# Designing a minibinder against LptC

The target is the LPS export ABC transporter periplasmic protein LptC from Pinibacter, possibly a single domain of it.

Target sequence: MSKPGHIFRTLSKMAIGSFLLVACENDINEVRALTKSVVAMEQGKDIVTYYSQTGKMRAKLTSPIMNRYDIDTPYIEFPKTLHVDFFNDSLKIETKLDAKYGKYRENENKVFLRDSVIIINMSGDTVFCKELWWDQRKEKFYTDKYVELRRKSDTLRGLNGMEAAQDLSSRTFFNAKGITMVANDSMP

Starting binder sequence: MSDFDRATITIRVERDDGSLRDIEVEVTREPGAPEFEFAVEEVPNLEIDQIIAVLRRLYREAEAAE

A model of the two together, with the target as the first chain:
């Protein structure tokens, strides 16, 4: 195994695993009773999970349902919506994200989001897409699918996707189309 | 006021690293429309904002010439 894996393992242990263990323990007996089988799945309800990096809180995730699958490639699933608040260095919310579905594989530090993904920053810039990746370590969003950004006087579309910083301050559109209003901003 | 419905213009933009590049932008505007439509293949936000600024300047200069 390569040495770069040690660094990523440490970050994974700090970020997600600790918080999820507490939530999963609350539901273990309920899951076993409902299924009447030995299942490598644990369910948490009304989950609040914090992600920290370098000792600072970077995100707060909430969801009504979280499933953890403890199999050869373990993953966590948010099948009934999720909401994420992203924090800047001053612990103020810089970005909010909503999606109907999320899937997290702990060994990758990436969350896959789909079904009506909406991201809003402090300026009101709003991203709409059907699927999106959130890279927790790099604090970036990316997709190779259609994406739309609505701003005060502009609508920007990436027909082949987008890459963006978590606060939406730095973003790149692929196969970009845009509409910019000129008369409305110029008129009293 | 532009007399064209569609044009390709070349805009020189500054990249994130300070280097310059020329971008060909396809621009569409119906006569009298309150908006410009534009298309470009790959563009970061610094270059998009520079494109939008050029389009707004062209509009304002055309209005002033009336």
């Amino acid at each position: 195994m390569s040495k770069p894996g040690h660094i990523f393992r440490t970050l994974s242990k700090m970020a997600i695993g600790s918080f999820l263990l507490v939530a999963c323990e609350n539901d273990i007996n309920e899951v076993r009773a409902l299924t009447k089988s030995v299942v490598a799945m644990e369910q948490g309800k009304d989950i609040v999970t914090y992600y920290s990096q370098t000792g600072k809180m970077r995100a707060k995730l909430t969801s009504p349902i979280m499933n953890r699958y403890d199999i050869d490639t373990p993953y966590i699933e948010f099948p009934k919506t999720l909401h994420v608040d992203f924090f800047n260095d001053s612990l103020k919310i810089e970005t909010k994200l909503d999606a109907k579905y999320g899937k997290y594989r702990e060994n990758e530090n990436k969350v896959f989001l789909r079904d009506s993904v909406i991201i809003i920053n402090m300026s009101g810039d709003t991203v709409f897409c059907k699927e999106l990746w959130w890279d927790q370590r790099k604090e970036k969003f990316y997709t190779d699918k259609y994406v739309e950004l609505r701003r005060k006087s502009d609508t920007l579309r990436g027909l082949n996707g987008m890459e963006a910083a978590q606060d939406l301050s730095s973003r790149t559109f692929f196969n970009a189309k845009g509409i910019t209003m000129v008369a409305n901003d110029s008129m009293p | 006021m532009s007399d064209f419905d569609r044009a390709t213009i070349t805009i020189r933009v500054e990249r994130d690293d300070g280097s310059l590049r020329d971008i060909e932008v396809e621009v569409t505007r119906e006569p009298g429309a309150p908006e410009f439509e534009f298309a470009v293949e790959e563009v970061p936000n610094l270059e998009i904002d520079q494109i939008i600024a050029v389009l707004r300047r062209l509009y304002r200069e055309a209005e002033a010439a009336e």

All structures and binding outcomes here are computed by a model that assesses the interface, and none is measured.

Step 1. I52A is predicted to destabilize the complex relative to the starting design. The substitution trims a branched hydrophobic side chain on the binder's helix to a methyl group. Neither version docks reliably, so contacts cannot explain the difference. The starting design remains the template, the best design so far and the basis for the next step.

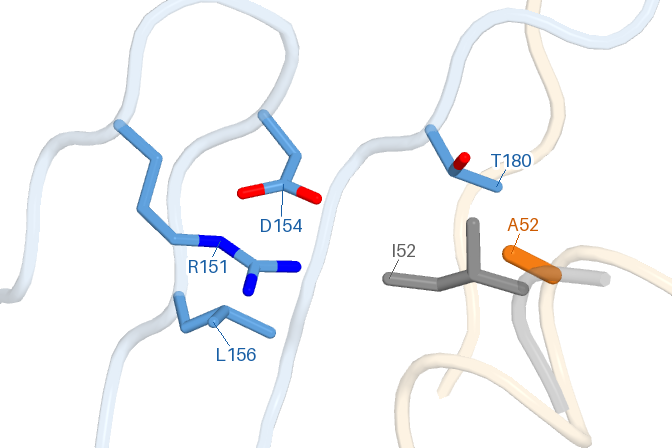
The I52A site, with the old side chain in gray, the new one in orange, and target residues Arg151, Asp154, Leu156 and Thr180 in blue. Here and below, any dashes link polar atoms that lie close in one sampled model; the text counts only contacts that most of the models share.

Step 2. P44T is predicted to stabilize the complex. The binder now settles into a defined position, although Thr44, in its fourth strand, only grazes the target's Arg171 and Thr172. The benefit may lie in the backbone, since proline lacks an amide hydrogen and fits poorly in strands, whereas threonine suits them. This variant becomes the template.

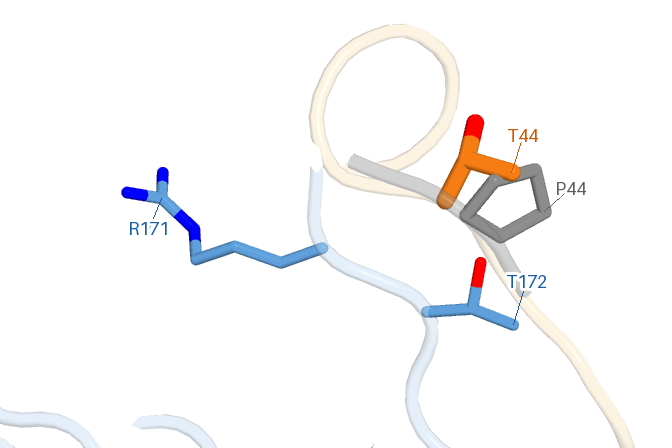
P44T beside target residues Arg171 and Thr172.

Step 3. F36L+E41A+Y59W leaves predicted stability about the same. In the binder's third strand, Leu36 keeps the backbone hydrogen bond to target Thr180 and the packing against Val182. Ala41, in a loop, keeps its backbone bond to target Asn175, and Trp59, on the helix, covers target Val182 and Ala183 as tyrosine does. Preserved pairing and similar hydrophobic cover probably explain the tie, and the template is unchanged.

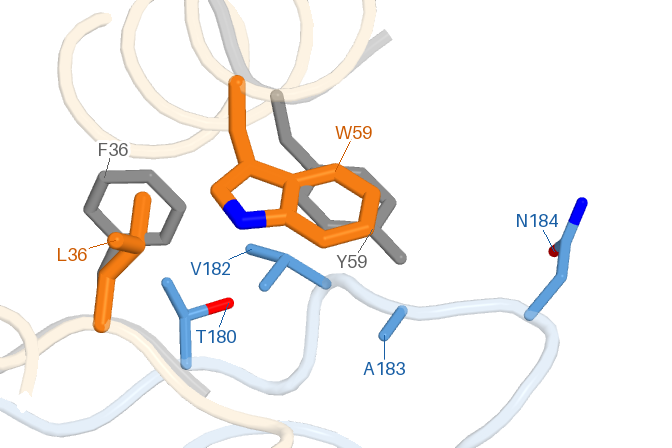
F36L and Y59W with target residues Thr180, Val182, Ala183 and Asn184.

Step 4. N45R+I52M is predicted to destabilize the complex severely. In the template, Asn45 at the start of the helix hydrogen-bonds to the backbone of target Ser169 and Arg171, while Ile52 rests against target Asp154 and Thr180. The variant cannot be placed with confidence and is dropped. The longer side chains may fit poorly, but either substitution could be responsible.

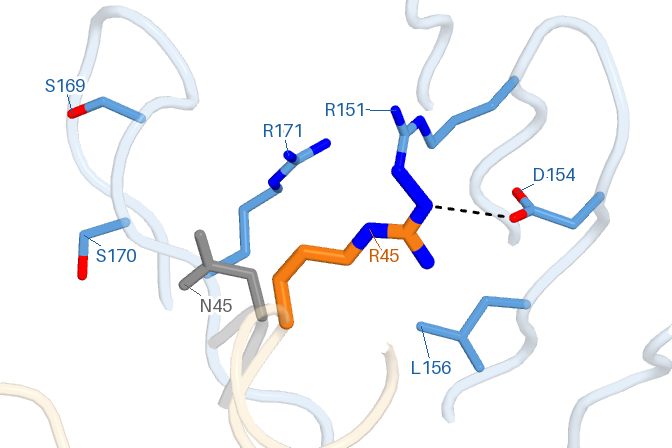
N45R with nearby target residues, including Ser169, Ser170 and Arg171.

Step 5. With F38L, the modelled complex is about as stable as before. The binder's Phe38, in the third strand, lies against target Leu156, Gly178 and Thr180. Leucine keeps only the packing and backbone bond with Gly178. Elsewhere some contacts fade and others appear, including binder Phe36 against target Thr180, which may compensate. The template keeps phenylalanine.

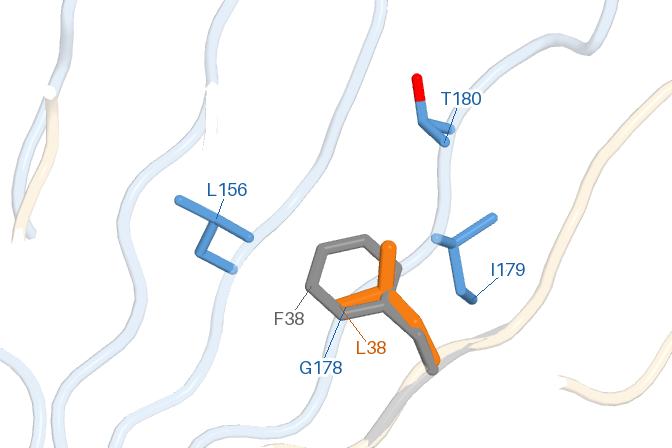
F38L with target residues Leu156, Gly178, Ile179 and Thr180.

Step 6. N45H makes no appreciable difference to predicted stability. Histidine gives up the hydrogen bond to the backbone of target Ser169, but still sits against Ser170 and Arg171 and bonds to the latter's backbone and side chain. Like asparagine, it can donate and accept hydrogen bonds, which probably makes it an adequate replacement. Asn45 stays in the template.

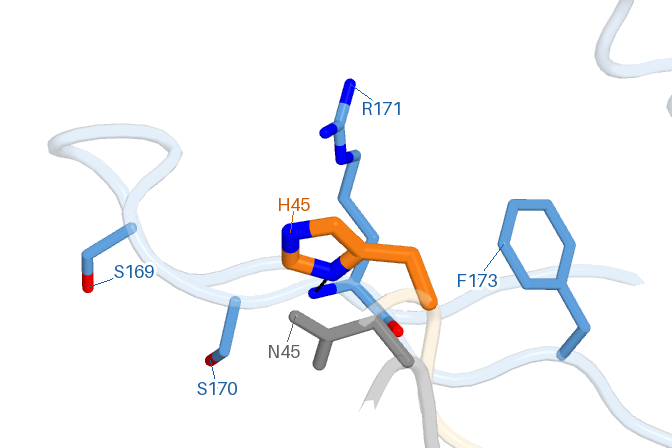
N45H among target residues Ser169, Ser170, Arg171 and Phe173.

Step 7. For E42A+I52S+R56F, the prediction is a strongly destabilized complex. In the template, Glu42 of the fourth strand lies against target Thr172 and Phe174, Ile52 meets target Asp154 and Thr180, and Arg56 on the helix hydrogen-bonds to target Thr180 and the Met181 backbone. Alanine and serine offer less packing surface, and phenylalanine cannot make those bonds. Any of these losses might explain why the variant has no dependable docking position. It is discarded.

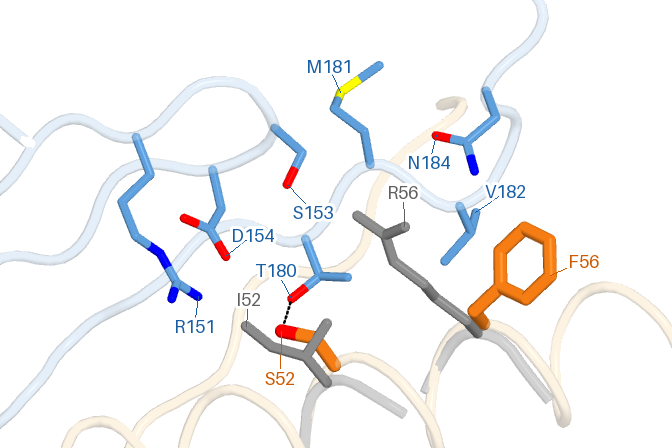
R56F and I52S with target residues including Asp154, Thr180, Met181 and Val182.

Step 8. F38A is predicted to destabilize the complex greatly. Removing the ring that covers target Leu156, Gly178 and Thr180 leaves the binder without a reliable placement. Since leucine is tolerated here, the likely requirement is hydrophobic bulk, aromatic or otherwise, to fill the space above the target's glycine. The template stands.

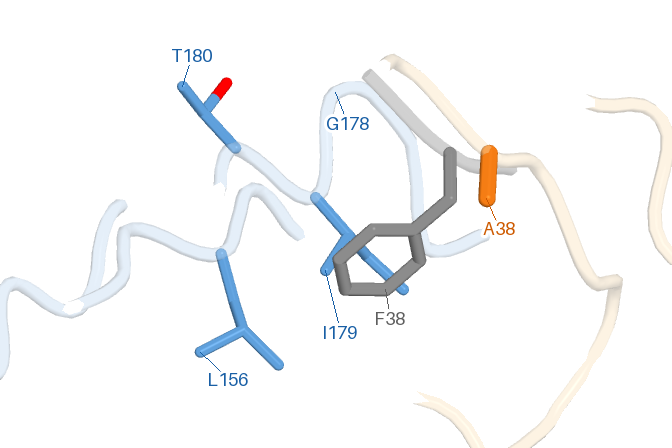
F38A with target residues Leu156, Gly178, Ile179 and Thr180.

Step 9. I52V is essentially neutral for predicted stability. Valine loses isoleucine's contact with target Asp154 but still reaches Thr180. Set beside the alanine result in step 1, this suggests that a branched hydrophobic side chain is useful here and can spare one carbon. The template retains Ile52.

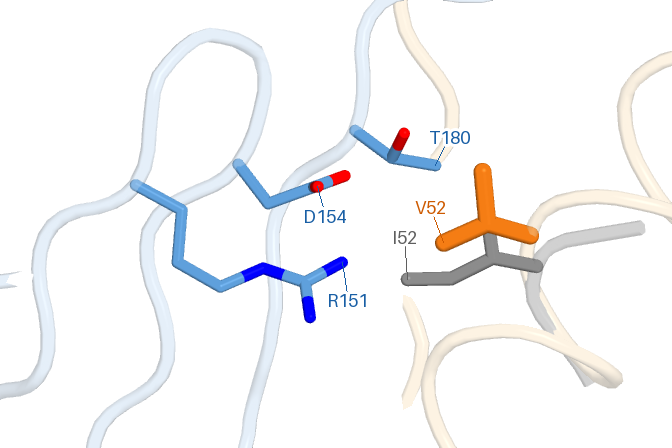
I52V beside target residues Arg151, Asp154 and Thr180.

Step 10. V40F+D49Q sharply destabilizes the modelled complex. The template's Val40, in a loop, makes a backbone bond with target Ala176, and its Asp49, on the helix, forms a salt bridge with target Arg151. Glutamine removes that negative charge, while phenylalanine may crowd the loop. Their effects cannot be separated, and the variant, which no longer docks convincingly, is set aside.

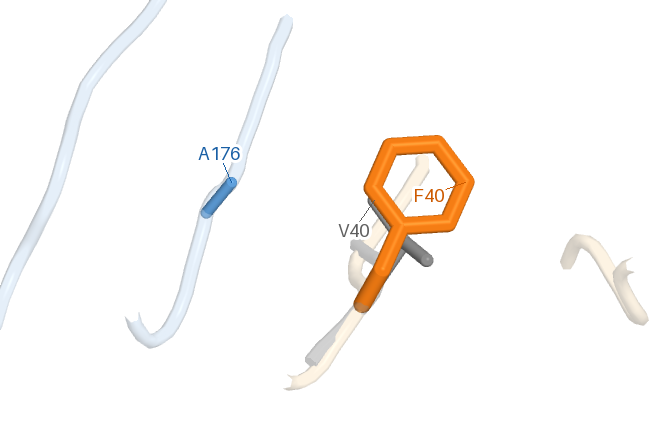
V40F next to target residue Ala176.

Step 11. D16A+E30L+R60L is predicted to stabilize the complex. These binder positions lie in a loop, the second strand and the helix, respectively, and none touches the target consistently before or after. Elsewhere, binder Arg56 moves a hydrogen bond from the backbone of target Met181 to that of Val182, and binder Pro34 trades its backbone bond with target Ala183 for packing. These small adjustments do not clearly explain the gain. All three substitutions enter the template.

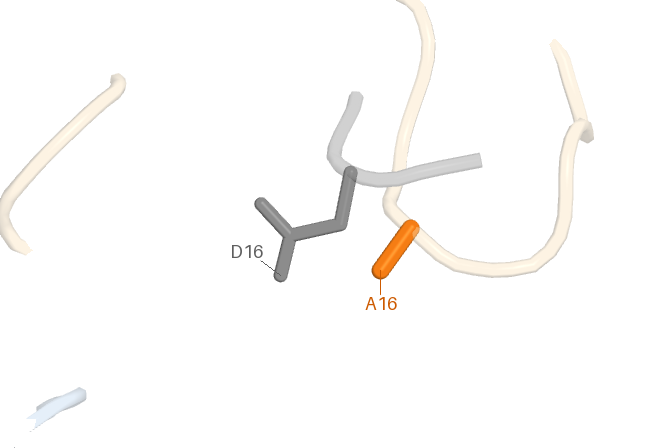
The D16A site, with no target residue close enough to be drawn.

Step 12. D22N+P34V is predicted to stabilize the complex substantially. Binder position 22, in the second strand, has no lasting target contact in either form. Pro34, in the third strand, bonds to the backbone of target Val182 and touches Met181 and Ala183, whereas Val34 pairs with target Thr180, so the strand slides by two residues. Binder Gly32 now pairs with target Val182, and binder Ala33 rests on target Ile179 and Met181. The binder's Phe36 takes over from Phe38 above target Leu156 and Gly178. Replacing proline with a strand-favoring residue plausibly permits this alignment, although P34V is not tested alone. Both substitutions are carried forward.

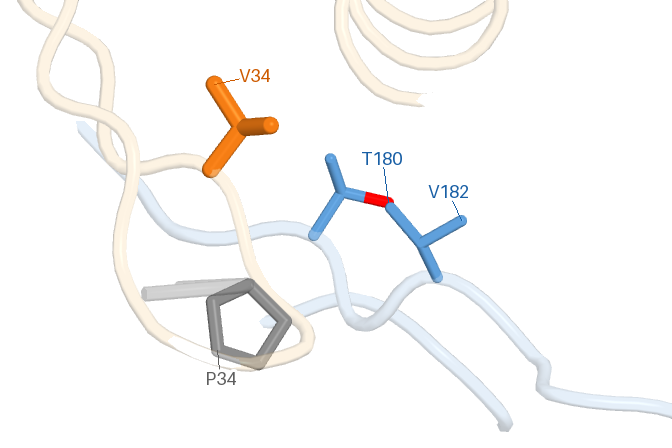
P34V with target residues Thr180 and Val182, the old binder superimposed on the new pose.

Step 13. I52D makes the predicted complex less stable. Aspartate still touches target Thr180 and even hydrogen-bonds to it, but brings a negative charge close to target Asp154, where isoleucine offers neutral packing. Binder Arg56 also loses its hydrogen bond to target Thr180 and its contact with Val182. Repulsion and a disturbed neighbor probably outweigh the new bond, and Ile52 stays.

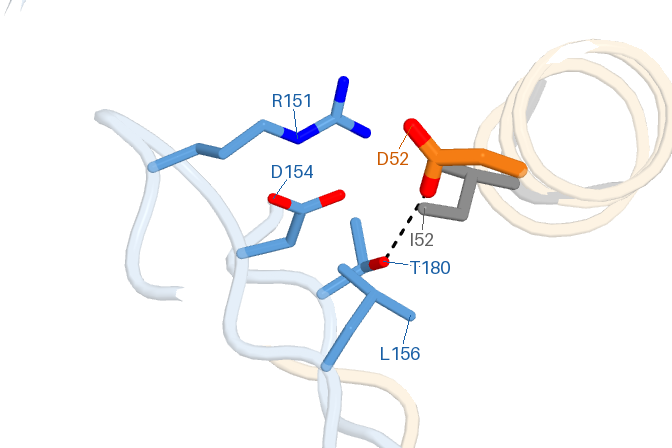
I52D among target residues Arg151, Asp154, Leu156 and Thr180.

Step 14. F36K+D49E+R56Y is expected to destabilize the complex severely. Lysine puts a charge where binder Phe36 covers target Leu156 and the stretch from Lys177 to Thr180. Glutamate lengthens the side chain that pairs with target Arg151, and tyrosine cannot reproduce the salt bridge from binder Arg56 to target Asp154. Each could contribute, but the variant has no trustworthy bound structure to inspect. The template is kept.

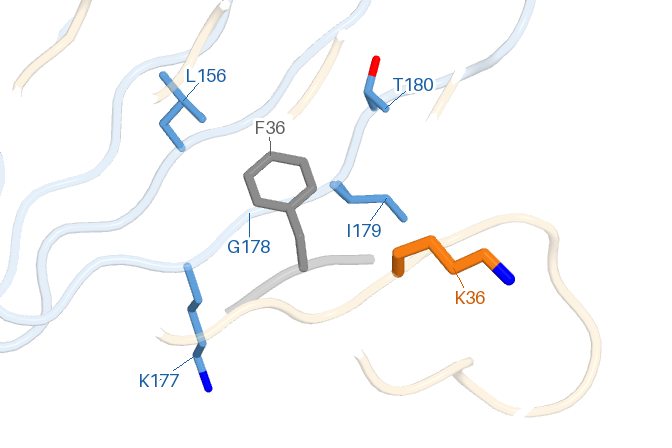
F36K with target residues Leu156 and Lys177 through Thr180, the variant superimposed on the earlier design's pose.

Step 15. After G32Q, predicted stability is much the same. This binder loop position keeps its backbone bond to target Val182, and glutamine adds a contact with Ala183 that brings no evident benefit. The bond apparently does not depend on glycine's flexibility. Gly32 remains in the template.

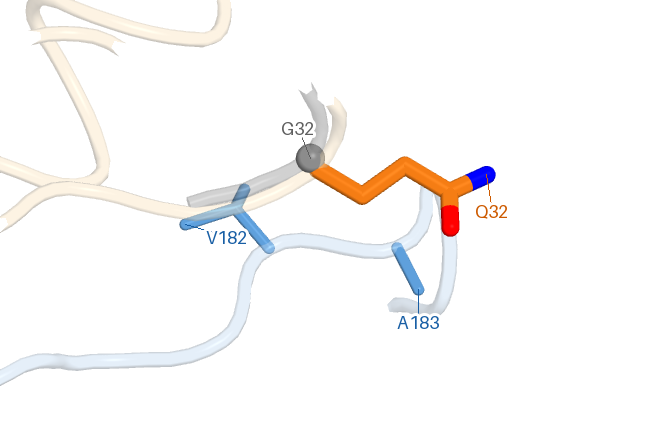
G32Q beside target residues Val182 and Ala183.

Step 16. E35M+E37Q is predicted to destabilize the complex by a wide margin. In the binder's third strand, Met35 keeps glutamate's contact with target Ile179 and adds Met181, while position 37 moves from target Lys177 to Ile179. Binder Val34 now pairs with target Val182 and binder Ala33 loses its packing, suggesting a slip back to the earlier alignment. Attraction between Glu37 and the target's Lys177 may help hold the strand in place, but neither substitution is isolated. Neither is kept.

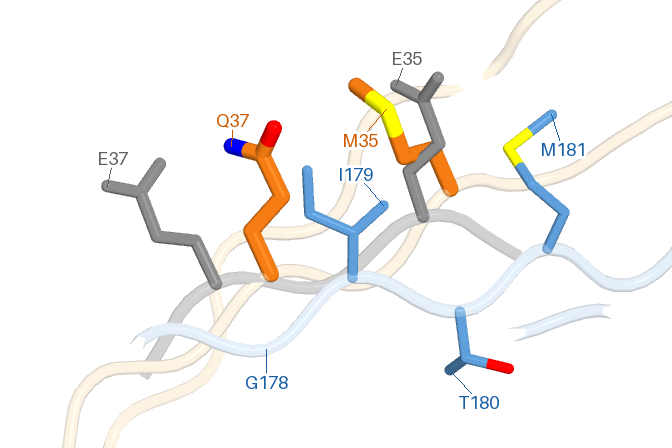
E35M and E37Q with target residues Gly178 through Met181, the old binder superimposed on the new pose.

Step 17. V34P+E42K+Y59K brings a large predicted destabilization. Binder Lys42 still lies against target Thr172 and Phe174, and binder Lys59 against target Val182, though their positive charges may carry a cost. The third strand slides back: Pro34 pairs with target Val182 and Phe36 with target Thr180, while the binder's Gly32 and Ala33 lose the contacts gained in step 12. That reversal points to proline without clearing the lysines. The template is unchanged.

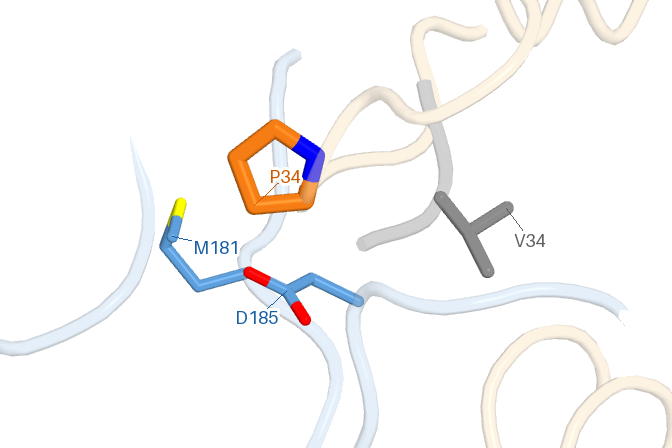
V34P with target residues Met181 and Asp185, the old binder superimposed on the new pose.

The best design overall is the template from step 12, carrying D16A+D22N+E30L+P34V+P44T+R60L. It has a confidently modelled interface and is predicted to form a far more stable complex than the starting design.

Final binder sequence: MSDFDRATITIRVERADGSLRNIEVEVTRLPGAVEFEFAVEEVTNLEIDQIIAVLRRLYLEAEAAE

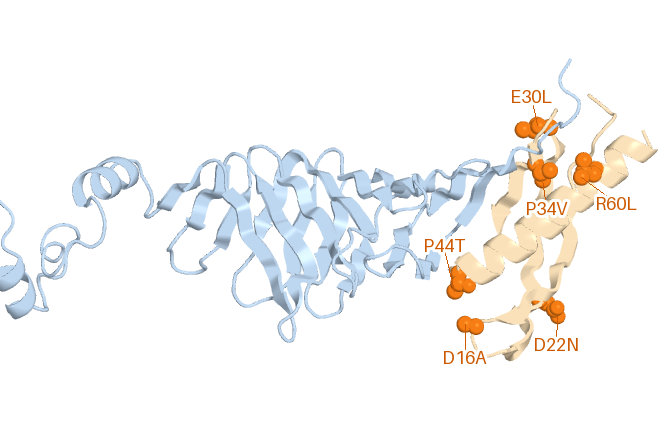
The final complex, with the target in pale blue, the binder in pale orange, and side chains that differ from the start as orange spheres.

Against this target, the predictions favor a binder that pairs backbone to backbone along LptC from Arg171 to Val182. Both gains involving the binder's pairing strands replace a proline with a strand-friendly residue, threonine at 44 and valine at 34. In the preferred alignment, binder Ala33 meets target Ile179 and Met181, binder Glu37 lies by target Lys177, and binder Phe36 covers target Leu156 and Gly178, a patch that appears to need a large hydrophobic side chain.

On the binder's helix, the predictions favor a hydrogen-bonding asparagine or histidine at 45 and a branched hydrophobic isoleucine or valine at 52. Binder Asp49 and Arg56 complement the charges of target Arg151 and Asp154 and seem worth keeping, although they are only changed alongside other positions. Binder Tyr59 and Leu60 supply nonpolar surface around target Val182 in the final model.

The predictions argue against alanine at binder position 38 or 52, at least in the earlier templates, and against a negative charge beside target Asp154. With less certainty, they also disfavor proline in the pairing strands, a charge on the hydrophobic patch, and replacing the binder's Glu35 and Glu37 together.